# Recognition of the acetylase RimI by a minibinder

A tryptophan on a strand of RimI, the ribosomal protein S18 acetylase from Flavobacteriaceae, offers its broad ring to an approaching protein. Acidic residues lie beside it, and the site continues across neighbouring strands and loops.

The target sequence: MKVEITDFRENDRERLQQIYFEVRNTTFTWLPQDSIDITSFNKDTEGEYILVARAGKKIVGFASVWLQDGFLHHLYISNQYQRKGIGTMLLNKVIENADYDLTLKCLKQNDLGINFYLKSGWEAVSEGISNEGEYILFKYHISR

The starting binder, 80 residues long: QLSPENRQKNIDKLLELRDRKPELSLEEFIEEGAKILSVLSKLFGKNKTEEEIKEKAKKYKTPLSAFKFMKAEYFDVNAL

Modelled complex:
Amino acid sequence: MKVEITDFRENDRERLQQIYFEVRNTTFTWLPQDSIDITSFNKDTEGEYILVARAGKKIVGFASVWLQDGFLHHLYISNQYQRKGIGTMLLNKVIENADYDLTLKCLKQNDLGINFYLKSGWEAVSEGISNEGEYILFKYHISR
Amino acid sequence: QLSPENRQKNIDKLLELRDRKPELSLEEFIEEGAKILSVLSKLFGKNKTEEEIKEKAKKYKTPLSAFKFMKAEYFDVNAL
């Protein structure tokens, strides 16, 4: 499967909304099921820089970054395409484009995600509690 | 004070404030947001004051960027 990472295009929006809805509903199962509507993606990603993963013409995942604070907000892969290296491709492109140190929050219960970020060179710097769950704050130091 | 209902009520207020960004000046947005966040801070056991929140929010020059700062502690956990 050949995967290409590209910039976001407006025509991608509907598919990204679907992936956002799918991933949140299968990940945050303890949240109220009616807490996400069709516009939640638009509100959450407003002003963010978005990279899209494509397998041919099929969109299979995305990354969304709040550039002002270097915050990797979303790294979302459609469920049937997970564990195929797509998350690594998106993450590497985010890092390649970064001008500042990056941060992200990973669910404390997500052992696979925690291991993935540690092996990818991210540092666990603190913990927190959010409405979405307990998390580890990770930082990636950009060499200049 | 840490009831799930009180937490959700104040999260809803923050999301409603998000939707009012076009209607408010930056100063109005920060002032309203700081009031909500000071309550959320107590509900999440963090104890940040309204004045601390306003002081940190001053570096943000638009309601959008101020909102991104304000919600960050309570939202935005990555699924992957």

Nothing here is measured in a laboratory: the structures are computed, and each effect is judged from the predicted interface.

The tryptophan is target W66, and the binder's fourth helix rests against it. The binder's tail, residues 75 to 80, extends past target H73, L75 and K105. Each mutant is compared with the reference, the best design up to that point, which is initially the starting binder.

## E73L

E73L, in the fourth helix, is predicted to destabilize the complex severely. The glutamate only grazes target K105, I129, S130 and Y135, yet with leucine the binder can no longer be placed reliably. Such faint contacts do not explain the loss, although the position may need a polar side chain.

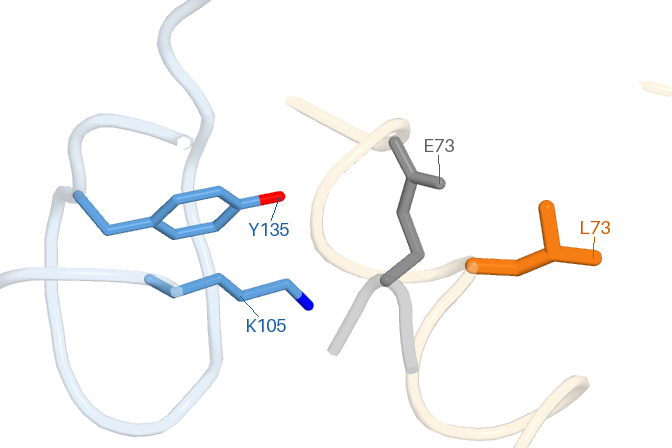
E73L overlaid on the earlier design's pose near target K105 and Y135, with the old side chain gray, the new one orange and target residues blue. Throughout, dashed lines are the polar contacts of just the one model drawn; the description keeps to bonds found in a majority of the models.

## D76E

Lengthening a tail residue with D76E is predicted to destabilize the complex. Both acids lie against target F71 and H73, hydrogen-bond to H73 and reach target E132 through their backbone. Nearby, however, binder F75 changes partners and L80 loses its backbone bond to target Y117, suggesting that the extra methylene displaces the tail.

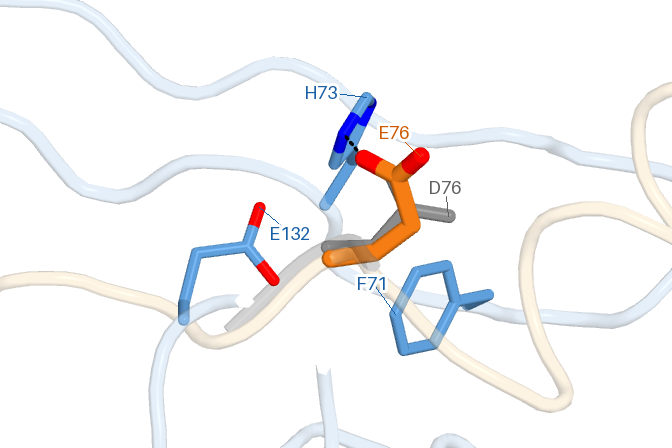
D76E with target F71, H73 and E132.

## K46L

With K46L, predicted stability stays about the same. This loop lysine hydrogen-bonds to the backbone of target I129, whereas leucine makes no lasting contact. The bond appears dispensable, and the reference keeps its lysine.

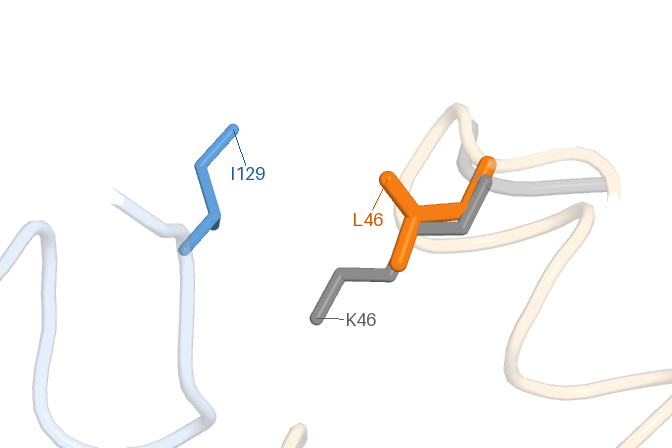
K46L beside target I129.

## D76Y

The D76Y change is predicted to destabilize the complex. Tyrosine gives up the aspartate's hold on target F71 and H73 and merely brushes target E132, while binder F75 loses its backbone bond to target K105. The ring is probably too bulky for the aspartate's place.

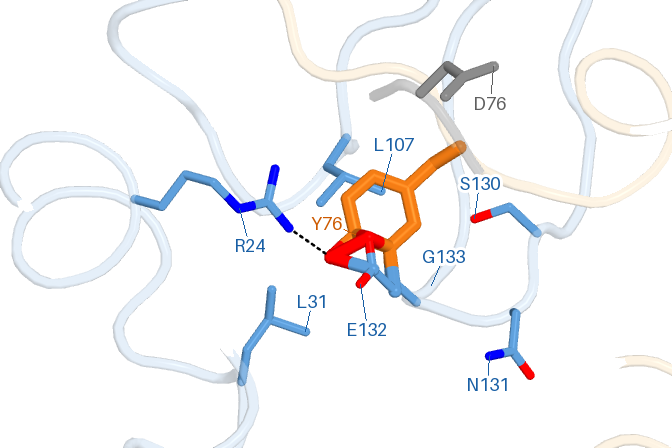
D76Y among target residues including R24, L107, N131 and E132.

## A72R

A72R, in the fourth helix, is predicted to stabilize the complex, and this mutant becomes the reference. Alanine offers only a backbone hydrogen bond to target K105. Arginine keeps it, lies against target D69 and F71, and forms a salt bridge with D69. A long, positive side chain plausibly helps by reaching an acid that a methyl group cannot.

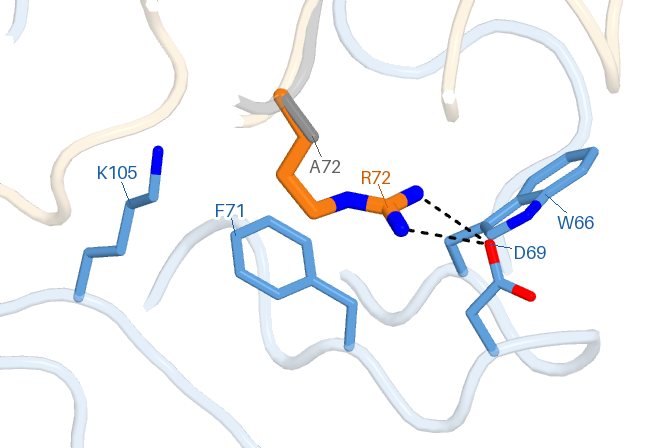
A72R with target W66, D69, F71 and K105.

## K59Q

K59Q leaves predicted stability essentially unchanged and is not retained. Neither lysine nor glutamine engages the target steadily from this position in the third helix, so removing the charge breaks no persistent interaction across the interface.

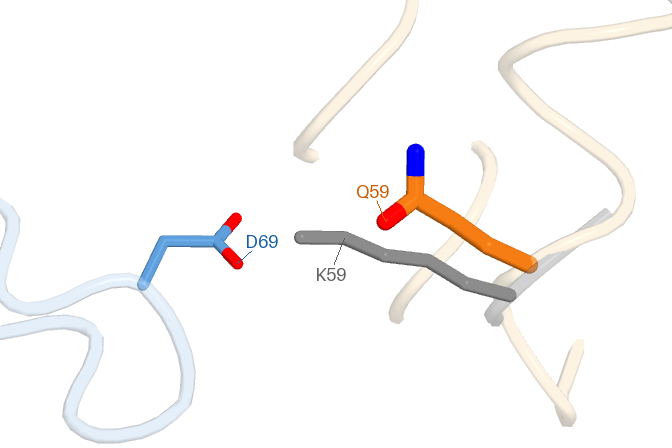
K59Q shown with target D69.

## K68L

Strong destabilization is predicted for K68L. From the fourth helix, lysine lies along target W66, forms a salt bridge with target E48 and hydrogen-bonds to the target backbone at D44 and E46. Leucine has no ammonium group to gather these oxygens, which probably explains why the mutant finds no dependable binding position.

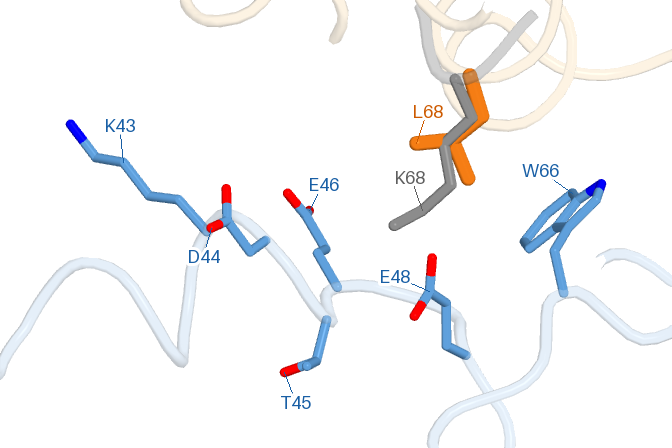
K68L among target residues including D44, E46, E48 and W66.

## D76S

Shortening the tail's aspartate with D76S is predicted to destabilize the complex. Serine retains the contact with target F71 and the backbone bond to target E132, but loses target H73. Since glutamate keeps the H73 bond and also fares worse, both the carboxylate and its exact reach seem to matter.

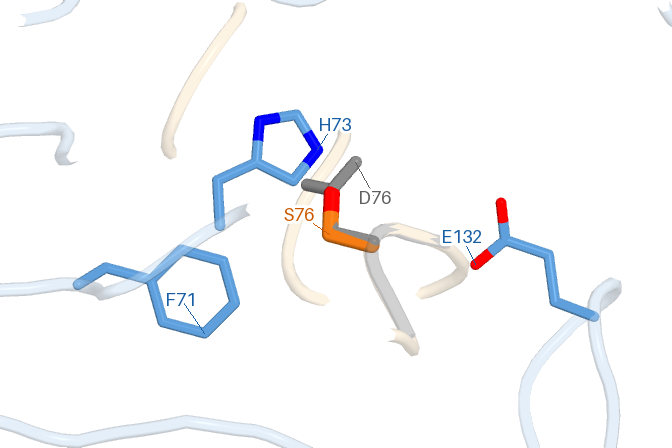
D76S with target F71, H73 and E132.

## N78R

N78R, further along the tail, is predicted to destabilize the complex greatly. Asparagine hydrogen-bonds to target Y117 and the backbone of target L75, and its main chain pairs with that of target K105. Arginine trades these for other contacts, including salt bridges with target D44 and E132, and approaches the like charge of target R24. The new bridges apparently cannot repay that repulsion and the lost bonds.

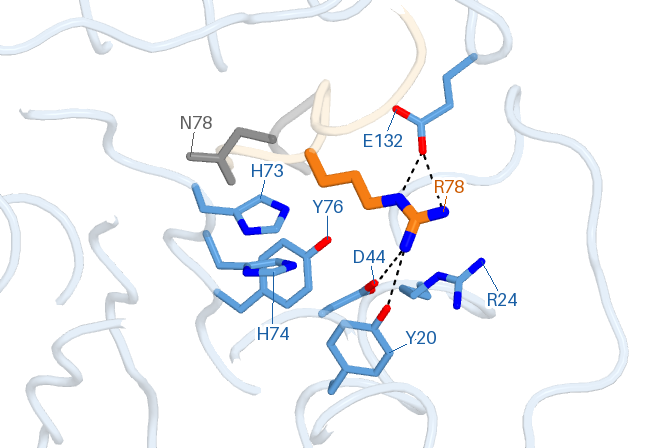
N78R among target residues including Y20, R24, D44 and E132.

## F75M

At the start of the tail, F75M is predicted to stabilize the complex, and it joins A72R in the reference. Methionine keeps the backbone bond to target K105 but drops the ring's contact with target N131. Elsewhere, binder Q8 gains a hydrogen bond to N131 and binder K71 a salt bridge with target D44, while some contacts with target D69 disappear. The flexible side chain may let the binder settle better, though these mixed shifts reveal no clear cause.

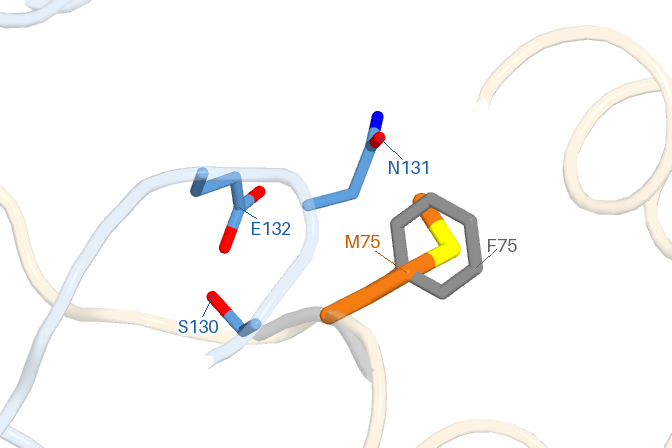
F75M beside target S130, N131 and E132.

## L80K

Changing the terminal residue with L80K has little predicted effect, so leucine stays. Both side chains rest on target L75 and F116, with a backbone bond to target Y117, and the mutant adds another to target N110. Lysine's hydrocarbon stem presumably stands in for leucine.

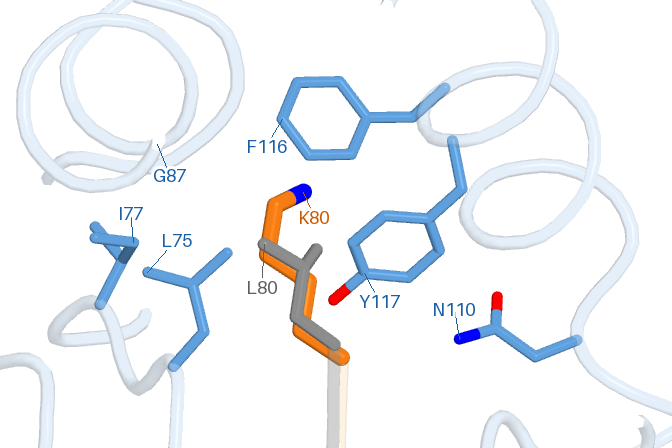
L80K among target residues including L75, N110, F116 and Y117.

## F44Y

The F44Y mutant is predicted to form about as stable a complex as the reference, which stands. Either ring in this second-helix position covers target I129 and S130. Tyrosine exchanges packing against target N131 for a hydrogen bond to its backbone, apparently an even trade.

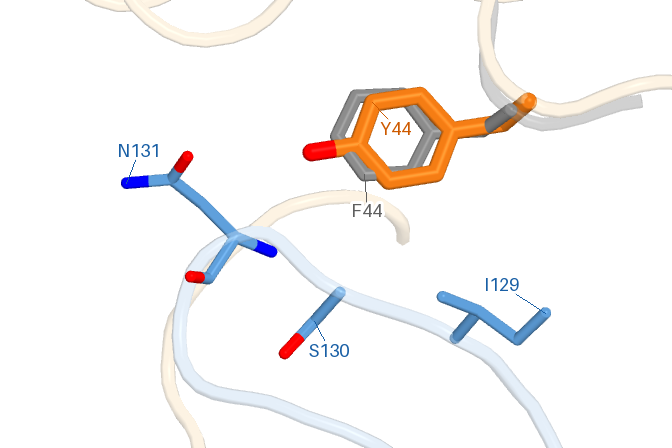
F44Y with target I129, S130 and N131.

## Y60D

Y60D is predicted to be neutral and is not carried forward. The loop tyrosine leans on target Q68, and aspartate hydrogen-bonds to the same residue. This part of the site seems to accept either kind of contact.

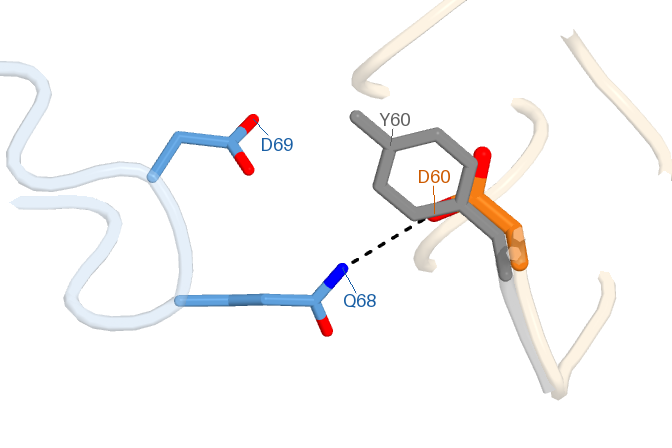
Y60D near target Q68 and D69.

## S65G

No appreciable shift in stability is predicted for S65G, and serine remains. It sits against target W66 from the fourth helix, whereas glycine only skims W66 and target Q68. Binder Y60 regains its contacts with target D69, which may offset a modest loss.

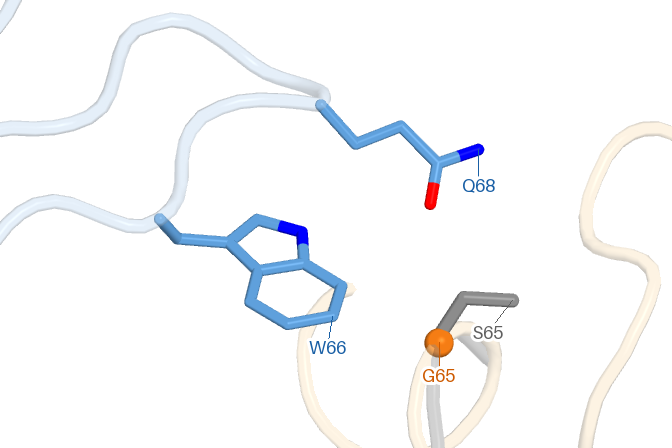
S65G beside target W66 and Q68.

## L80Y

L80Y neither stabilizes nor destabilizes the predicted complex noticeably. Tyrosine preserves the contacts with target L75 and F116 and extends to target I77 and Q82, while its backbone bond moves from target Y117 to N110. The wider footprint brings no evident benefit, and the reference is unchanged.

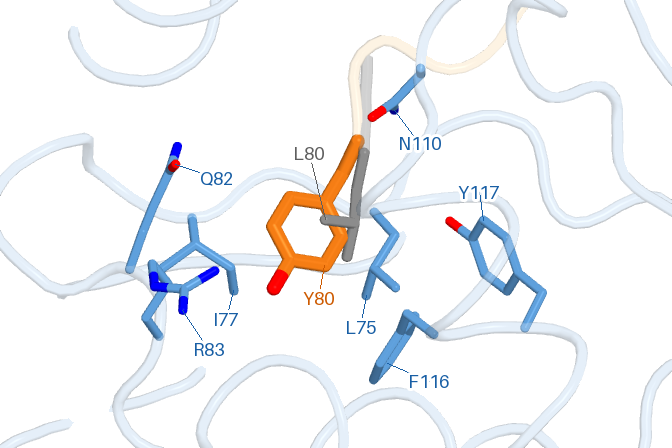
L80Y among target residues including L75, I77, Q82 and F116.

## L80F

For L80F, predicted stability is level with the reference, which keeps leucine. Phenylalanine likewise meets target L75 and F116, and its backbone bonds to target N110 as well as Y117. The terminus appears to tolerate quite different side chains that supply some nonpolar surface.

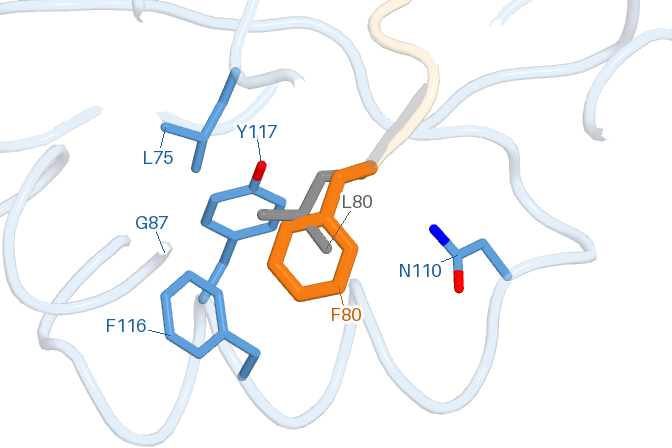
L80F among target residues including L75, N110, F116 and Y117.

## E73R

Reversing a charge with E73R is predicted to stabilize the complex, and the change enters the reference. Arginine itself scarcely reaches target K105, but binder Y60 and R72 recover contacts with target D69. The benefit may be indirect, or reflect better charge balance with an acid-rich site. Given the leucine result, simply removing the acid seems insufficient, and polarity probably matters too.

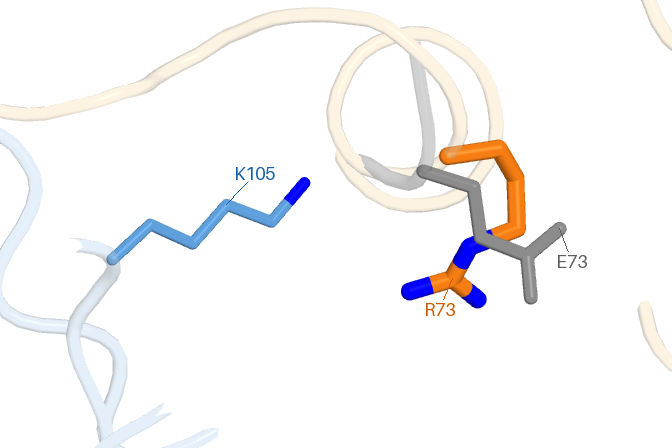
E73R near target K105.

## Y74L

Y74L, at the end of the fourth helix, is predicted to destabilize the complex sharply and is discarded. The tyrosine's backbone hydrogen-bonds to that of target N131, while the leucine mutant has no trustworthy placement. Leucine could form the same bond, so the contacts leave this unexplained, although the ring may support the binder's own shape.

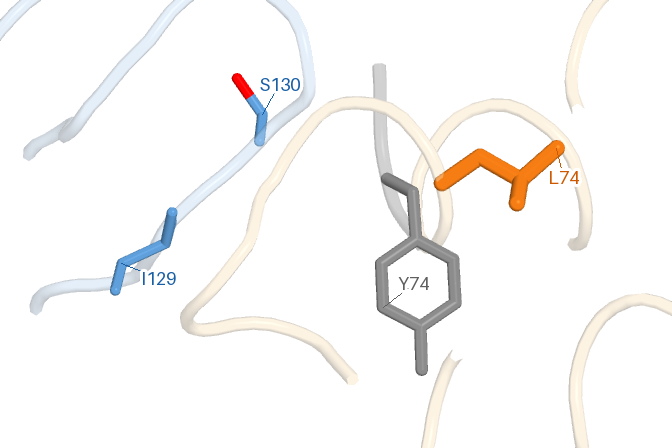
Y74L overlaid on the earlier design's pose near target I129 and S130.

## A72R/E73R/F75M

The best design overall carries A72R/E73R/F75M. Together these changes are predicted to stabilize the complex greatly relative to the start, and the interface is modelled with confidence.

Its sequence: QLSPENRQKNIDKLLELRDRKPELSLEEFIEEGAKILSVLSKLFGKNKTEEEIKEKAKKYKTPLSAFKFMKRRYMDVNAL

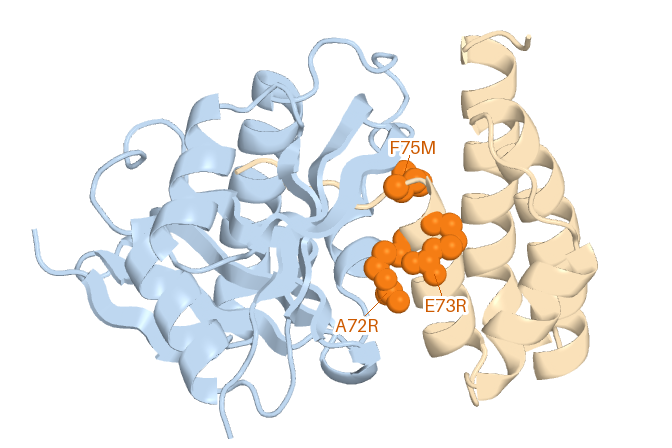
The whole final complex, with the target pale blue, the binder pale orange and the side chains that differ from the start as orange spheres.

## What RimI asks of a binder

The predictions favor a fourth helix that presents long, positive side chains to the acids around target W66. Binder K68 engages target E48 and nearby backbone oxygens, and binder R72 reaches target D69. Binder position 73 does best with arginine and position 74 with tyrosine, although neither side chain makes much direct contact. Leucine is strongly disfavored at 68, 73 and 74.

In the binder's tail, they favor methionine over phenylalanine at 75, and short, well-fitted polar groups beyond it: aspartate at 76 against target H73, and asparagine at 78 bonding to target L75 and Y117. They argue against glutamate, serine or tyrosine at 76, and especially arginine at 78. Binder V77 and A79 add packing, but their preferences are untested.

Binder positions 44, 46, 59, 60, 65 and 80 tolerate the changes tried without predicted gain. The modelled complex benefits most from keeping its fitted polar contacts intact while adding positive charge to the fourth helix.